# A helical minibinder against a bacterial SET domain-containing protein

The surface covered by the binder combined exposed aromatic and aliphatic side chains with scattered arginines, spread over helices, strands and loops. It belonged to a bacterial SET domain-containing protein, and the 83-residue minibinder met it mainly through its first and third helices. All structures and effects described here came from computational prediction rather than measurement.

Target sequence: MLHPHTEVRFISEEIGRGVFATRPIPKGTVVWVQDHFDRVFTEAEVRSLEPVYQEILETYCFRDRCGRWIFCWDNTRYVNHSFSPTCILTPYGFELAVQDIEVGQQITNDYGFFNIIEPFDCIPEEGCQRSRVLPDDILRYADIWDARLAEAFTFFNSVAQPLSGLISKESHDIALAIAKGERNADSIRCCYFAGENACSHA

Starting binder: SRFDDLDDDDAFARLQSLGREHFNLILLFEARGRRLSAADLDRFFRLAADLDDFARSKSRYARYARYAYRSLLDDFYFNYLRR

Structure prediction before any mutation:
């Protein structure tokens, strides 16, 4: 479920749609939670579909550490890529705002942490050397993303959390312990899909 | 709301069923755009009516139905009306 103070807007014919904050969203806010209404597909289920539907799933799904395809049931599907994302996925089934997000600013992710299938070229960003998203970008950028998440977690218990009721008790207890400095966050490397047998008999 | 008489398990199962139909309509919007048939539009309007009715229910899942309704309308706007 996406944060309630967001809306979808048209950007341009080249970019399409995007998700924008309708109120200030401070650093450390949970902006998305994986929930029971998200669709989950195995690789075999995806590959049994007609090619046009496989392409649609490749556009909108991310893959978890087990290689399962996650289709978000709401407007989360319209969140665009940025190499300087406003939000980063945690290993705990939710995303954090990793900077303050002002009214009218876009909610963005680095698609490199989604275990994408094929490399793709991105619109160039000022001051950024990256121009492509790669299937194994978690392995390249985990240290950078972990540092941003560690900072964001320090605000978790001090900001309004309209989505906290959707977070599992286990994940919420972990997030609170990290915010108090009682433990470190696990690395985003825990989200990496290493290939076949990744969760065989987990 | 005709969803007021469902217990939590039946309400959850019903919302999941509406979510599967929403997924199928996303596939049609993406594949067909403005070439949606009258039957496809009827499916959209029926789903929209069911989600709006569910969102007005006493169910603990009414909040999820409200967000699904908004998302479905945005999907229709940006894929059918806007394109």
């Amino acid at each position: 479920m996406l944060h309630p103070h967001t809306e979808v807007r048209f950007i341009s014919e080249e970019i399409g749609r995007g998700v924008f904050a309708t109120r200030p969203i401070p650093k450390g806010t949970v902006v998305w939670v994986q929930d029971h209404f998200d669709r989950v597909f195995t690789e075999a289920e995806v590959r049994s579909l007609e090619p046009v539907y496989q392409e649609i799933l490749e556009t909108y799904c991310f893959r978890d550490r087990c290689g399962r395809w996650i289709f978000c049931w709401d407007n989360t599907r319209y969140v665009n890529h940025s190499f300087s994302p406003t939000c980063i996925l945690t290993p705990y089934g939710f995303e954090l705002a990793v900077q303050d997000i002002e009214v009218g600013q876009q909610i963005t992710n680095d698609y490199g942490f989604f275990n994408i299938i094929e490399p793709f070229d991105c619109i160039p960003e000022e001051g950024c050397q990256r121009s492509r998203v790669l299937p194994d970008d978690i392995l390249r950028y985990a240290d950078i993303w972990d540092a941003r998440l560690a900072e964001a977690f320090t605000f978790f218990n001090s900001v309004a959390q309209p989505l906290s009721g959707l977070i599992s008790k286990e994940s919420h207890d972990i997030a609170l312990a990290i915010a108090k400095g009682e433990r470190n966050a696990d690395s985003i490397r825990c989200c990496y899909f290493a290939g076949e047998n990744a969760c065989s008999h987990a | 709301s005709r969803f007021d008489d469902l217990d939590d398990d039946d309400a959850f199962a019903r919302l999941q069923s509406l979510g599967r139909e929403h997924f199928n309509l996303i596939l049609l919007f993406e594949a067909r755009g403005r070439r949606l048939s009258a039957a496809d539009l009827d499916r959209f309007f029926r789903l929209a009516a069911d989600l709006d009715d569910f969102a007005r229910s006493k169910s603990r899942y009414a909040r999820y139905a409200r967000y699904a309704y908004r998302s479905l309308l945005d999907d229709f706007y940006f894929n059918y009306l806007r394109r």

Each mutant was compared with the parent sequence, meaning the best design up to that point. Mutations always refer to the binder.

## Around the target's Trp73 and Phe71

Grafting Gly19 to Met and Tyr67 to Phe onto the starting binder greatly improved its predicted grip. Gly19 had made no steady contact, whereas methionine reached the target's Phe37 and Trp73. Phe67 kept the tyrosine's contacts with target Met1, Pro4 and Trp73, so the newly covered aromatic surface was the likelier explanation. Both mutations were carried forward.

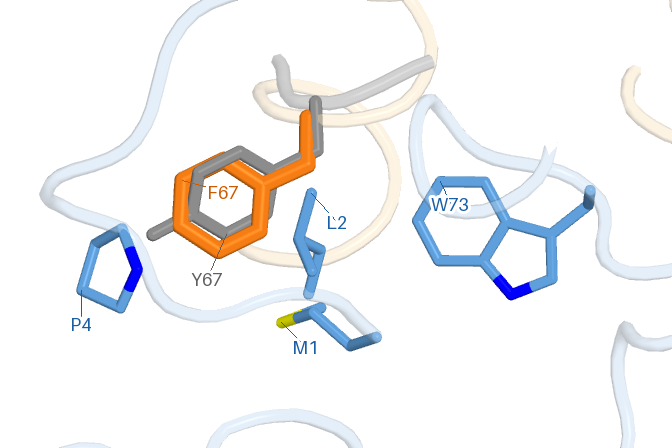
Tyr67 to Phe beside target Met1, Leu2, Pro4 and Trp73, with the old side chain gray, the new one orange and target residues blue. These views use one predicted model apiece and draw its polar contacts as dashes; the text follows the consensus of the predictions, so the two can differ.

The form carrying Leu15 to Ile, Phe23 to Trp and Asn79 to Val was predicted to grip much less tightly. Ile15 still touched the target's Phe37, while Trp23 retained target Phe41 and Phe71 but traded Leu57 for Arg39. Val79 gave up hydrogen bonds to the target's Arg17 and Tyr78. The bulkier ring may have fitted poorly, though its effect was not isolated.

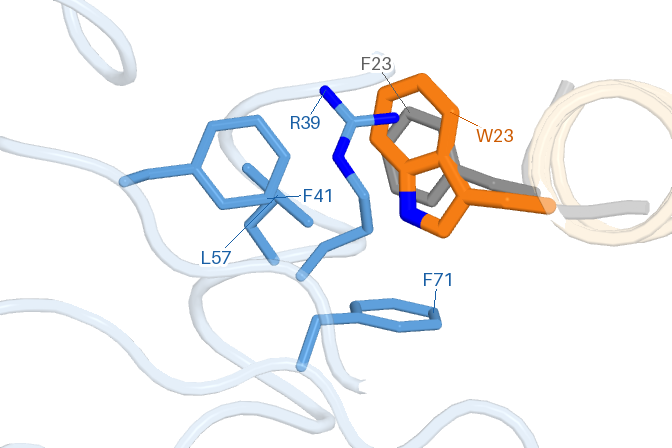
Phe23 to Trp with target Arg39, Phe41, Leu57 and Phe71.

## The target's arginines and their surroundings

Predicted affinity went up with Arg20 to Asp, Glu30 to Leu and Asp75 to Glu. Arg20 had faced a like charge in the target's Arg39, and aspartate formed a salt bridge instead. The longer Glu75 bridged to target Arg17 as well as Arg77. Leu30 stayed against target Ile56 and Tyr60, losing the hydrogen bond to the latter. Better charge pairing probably helped, and all three entered the parent sequence.

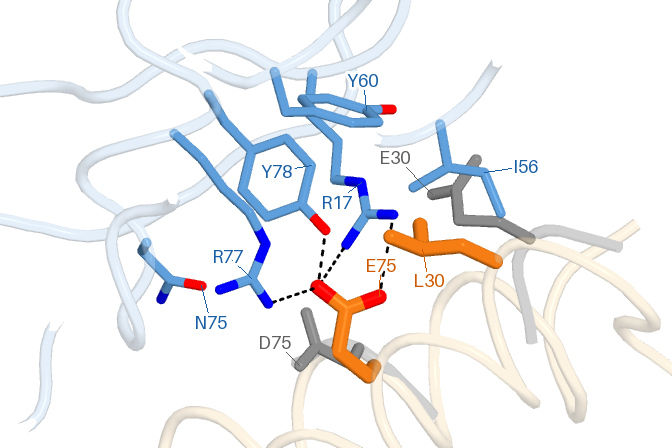
Glu30 to Leu and Asp75 to Glu with target Arg17, Ile56, Tyr60, Arg77 and Tyr78.

With Arg63 to Tyr, Arg70 to Phe, Glu75 to Asp and Phe78 to Lys, the target was expected to be held far more weakly. Tyr63 lost a hydrogen bond to the backbone of target Pro162, Phe70 found no steady partner, and Asp75 no longer reached target Arg17. Lys78 let go of the target's Arg9 and Phe10 and put a positive charge beside Arg17, plausibly compounding the loss.

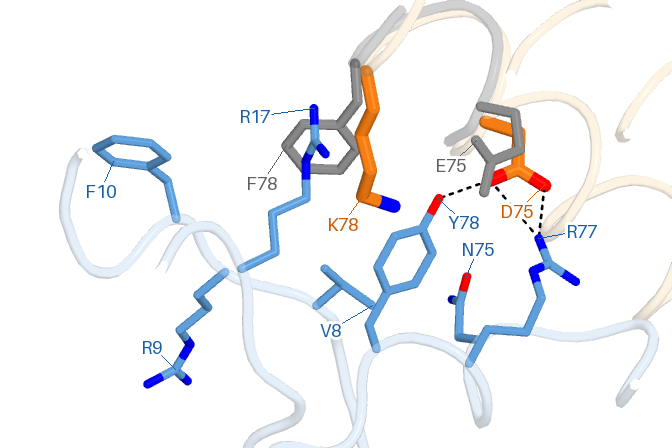
Phe78 to Lys and Glu75 to Asp with target Val8, Arg9, Phe10, Arg17, Arg77 and Tyr78.

## The target surface beneath helix 3

Next to the parent sequence, the mutant with Arg32 to Pro, Tyr64 to Ala, Asp74 to Asn and Glu75 to Asp bound far worse in the model. Tyr64 had lain among target Met1, Asp35, Phe37, Trp73 and Leu166, a patch alanine could only graze. Asn74 kept its hydrogen bond to target Asn75, but Asp75 again lost the bridge to target Arg17. Proline may also have disturbed helix 1.

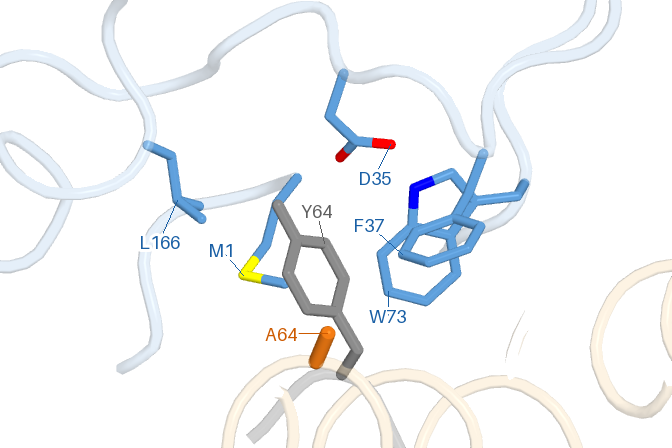
Tyr64 to Ala with target Met1, Asp35, Phe37, Trp73 and Leu166.

Leu30 to Gln, Ala68 to Ile, Ser71 to Gln and Phe78 to Ile seemed to hurt predicted binding badly. Both glutamines gained hydrogen bonds, but Ile78 lost the target's Arg9 and Phe10, and Ile68 only brushed target Trp73. The binder's Phe12 and Gln16 also came away from target Phe37, suggesting a wider shift in fit.

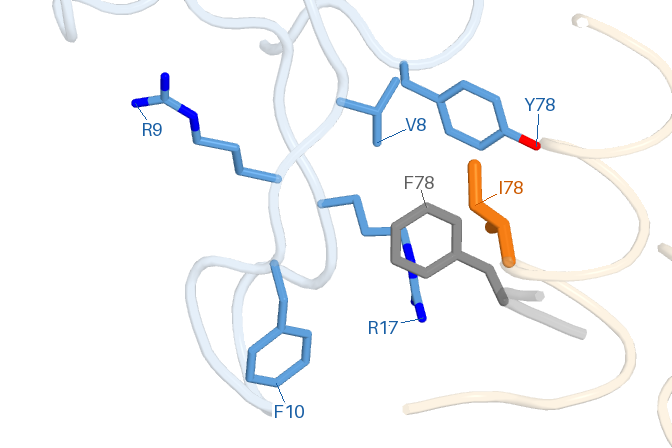
Phe78 to Ile with target Val8, Arg9, Phe10, Arg17 and Tyr78.

## The target's Tyr53 helix and amino terminus

Introducing Ile26 to Thr and Leu27 to Met left the predicted grip about unchanged. Thr26 touched the target's Phe71 as isoleucine had. Leu27 had contacted only target Tyr53, and methionine added Ile56, Leu57 and Phe71, yet that reach brought no evident gain here. The parent sequence stood.

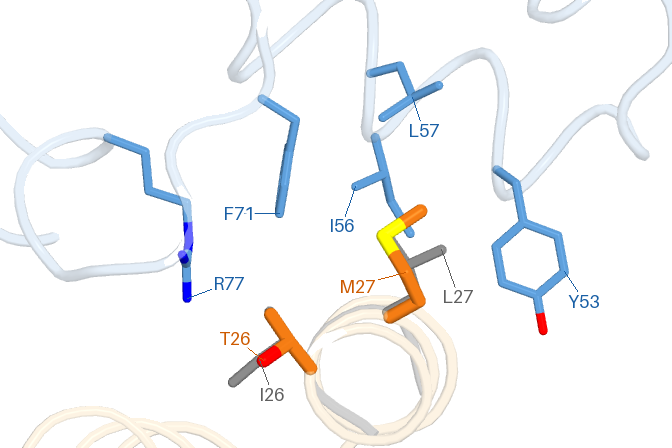
Leu27 to Met and Ile26 to Thr with target Tyr53, Ile56, Leu57 and Phe71.

The form with Leu30 to Glu, Tyr64 to Phe and Phe67 to Arg gripped about as tightly in the prediction. Phe64 preserved the tyrosine's contacts, suggesting that the hydroxyl was dispensable. Arg67 exchanged contact with target Pro4 for a hydrogen bond to the Leu2 backbone, and Glu30 made polar contacts with target Arg17, Tyr60 and Tyr78. Such bonds may merely have repaid the cost of shedding water. None was retained.

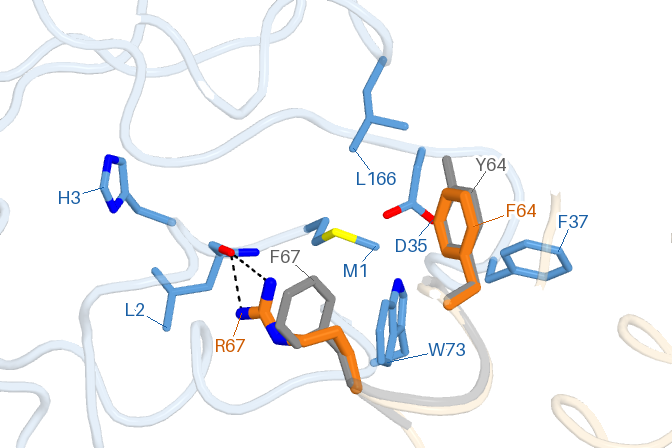
Tyr64 to Phe and Phe67 to Arg with target Met1, Leu2, Asp35, Phe37 and Trp73.

Predicted affinity fell for Leu27 to Ala, Leu28 to Gln and Asn79 to Arg. Ala27 still touched the target's Tyr53, while Gln28 lost a glancing contact with it. Arg79 brought a like charge close to target Arg17, so repulsion and reduced hydrophobic bulk were both possible causes.

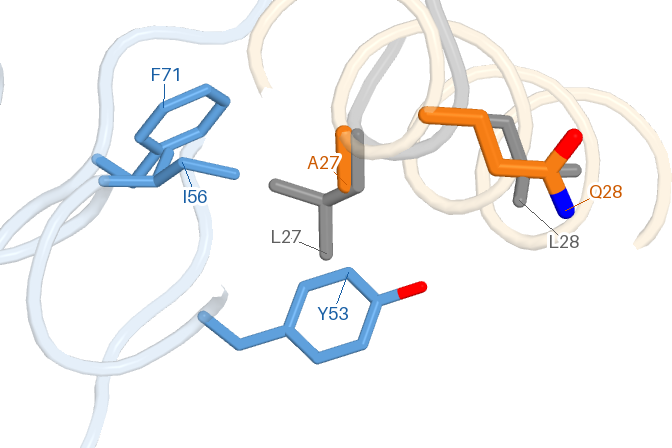
Leu27 to Ala and Leu28 to Gln with target Tyr53, Ile56 and Phe71.

With Glu21 to Asp and Ile26 to Thr, the target was expected to be held about equally tightly. Neither acid at position 21 engaged it steadily, and Thr26 again kept the contact with target Phe71. Position 26 apparently tolerated a smaller, more polar residue, but the parent sequence stayed.

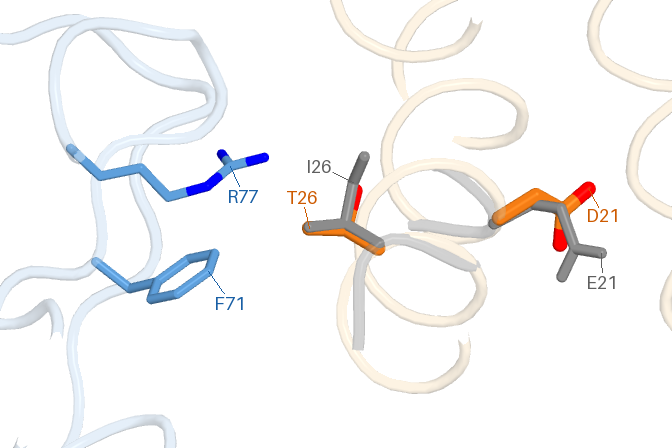
Ile26 to Thr and Glu21 to Asp with target Phe71 and Arg77.

Compared with the parent sequence, the mutant with Leu27 to Met, Phe45 to Ala, Phe67 to Arg and Arg82 to Trp was predicted to bind better. Met27 again spread across target Tyr53, Ile56, Leu57 and Phe71. Arg67 bonded to the target's Leu2 backbone, this time keeping Pro4. Trp82 stayed against target Phe10 but gave up a salt bridge to Glu13, and position 45 remained out of contact. Met27 and Arg67 had each appeared in neutral mutants, so no single mutation could take the credit. All four were carried forward.

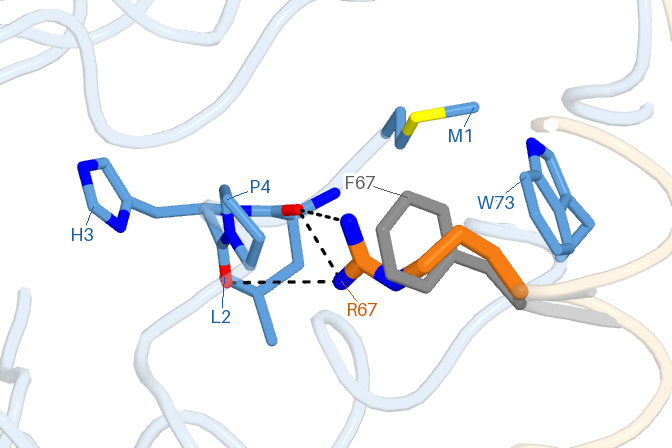
Phe67 to Arg with target Met1, Leu2, His3, Pro4 and Trp73.

## The target's Phe10, Phe41 and Phe37 patches

Leu15 to Val, Met27 to Lys and Phe78 to Trp appeared to weaken modelled binding severely. Val15 still touched the target's Phe37, but Lys27 retained only target Tyr53, as might be expected of a charge beside a hydrophobic patch. Trp78 lost target Val8 and Arg9, hinting that this site needed a particular ring shape.

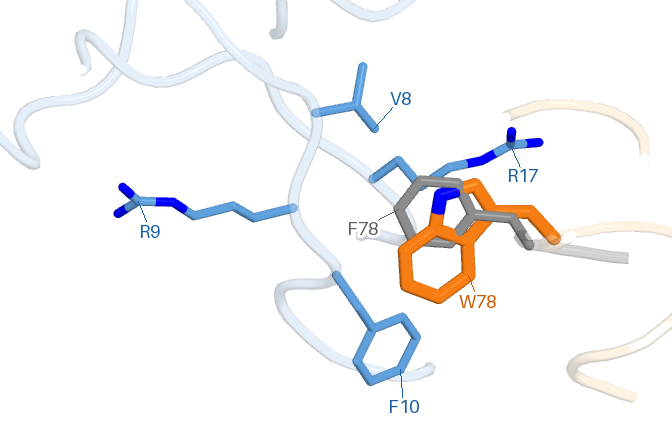
Phe78 to Trp with target Val8, Arg9, Phe10 and Arg17.

Grafting on Phe12 to Leu, Phe23 to Ala, Ile26 to Leu and Arg83 to Tyr greatly loosened the predicted grip. Ala23 lost the target's Phe41 and only skimmed Arg39 and Phe71, probably leaving a gap. Leu12 lost target His36, and the binder's Asp20 lost its salt bridge. Leu26 preserved isoleucine's contacts, while position 83 stayed clear of the target.

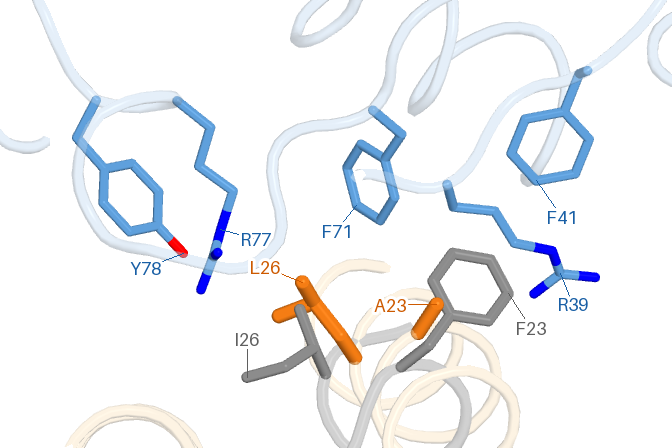
Ile26 to Leu and Phe23 to Ala with target Arg39, Phe41, Phe71 and Arg77.

The form bearing Phe12 to Asp and Ala68 to Phe was predicted to grip less tightly. Asp12 replaced ring packing against the target's His36 and Phe37 with a hydrogen bond to His36. Phe68 added contact with target Phe37, but the binder's His22 lost target Trp73, perhaps through crowding.

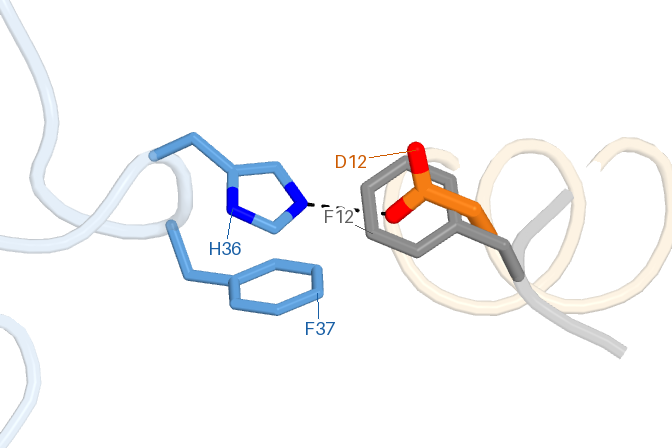
Phe12 to Asp with target His36 and Phe37.

Predicted affinity dropped sharply for Leu15 to Ile, Phe23 to Pro, Arg63 to Ser and Tyr64 to Ser. Ile15 kept its contact with target Phe37, but Pro23 lost target Phe41 and probably strained helix 1. Ser63 lost the target's Met1, Leu166 and Pro162 backbone, and Ser64 held only Phe37, leaving the surface around Met1 less covered.

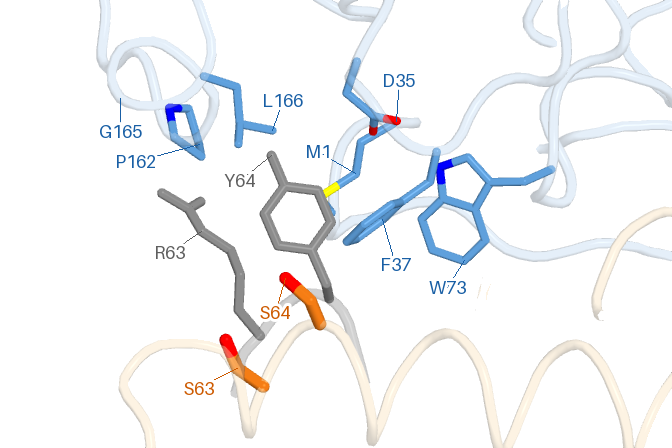
Tyr64 to Ser and Arg63 to Ser with target Met1, Asp35, Phe37, Pro162 and Leu166.

## What this target wants from a binder

The best design carried Met19, Asp20, Met27, Leu30, Ala45, Arg67, Glu75 and Trp82. Its modelled interface was confident, and it was predicted to bind far better than the start.

Final binder: SRFDDLDDDDAFARLQSLMDEHFNLIMLFLARGRRLSAADLDRFARLAADLDDFARSKSRYARYARRAYRSLLDEFYFNYLWR

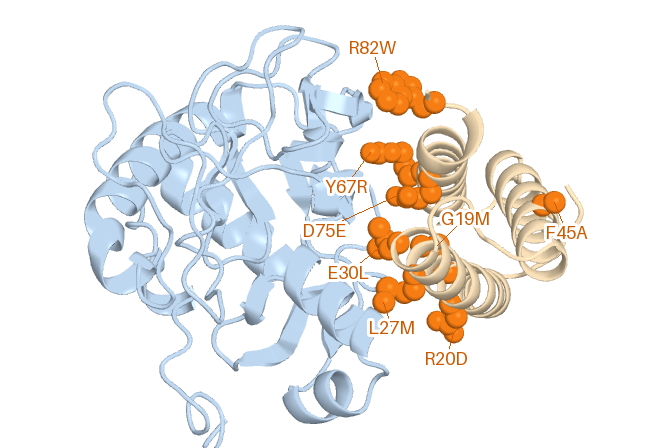
The whole final complex, with the target pale blue, the binder pale orange and side chains that differ from the start as orange spheres.

Although mutations always came in groups, the predictions consistently favored aromatic rings at binder positions 12, 23, 64 and 78. Phenylalanine suited all four, with tyrosine also fitting at 64. They favored methionine at 19, against target Phe37 and Trp73, and a hydrophobic side chain at 27, beside target Tyr53. The target's arginines were best met by acids: aspartate at binder position 20 for Arg39, and glutamate at 75 for Arg17 and Arg77. Arginine at 63 and 67 supplied hydrogen bonds to the target's backbone, while positions 26 and 30 appeared more tolerant.

The predictions argued against shrinking the aromatic anchors, enlarging Phe23 or Phe78 to tryptophan, putting proline in helix 1, or placing positive charge at binder position 27 or near the target's Arg17 and Arg39.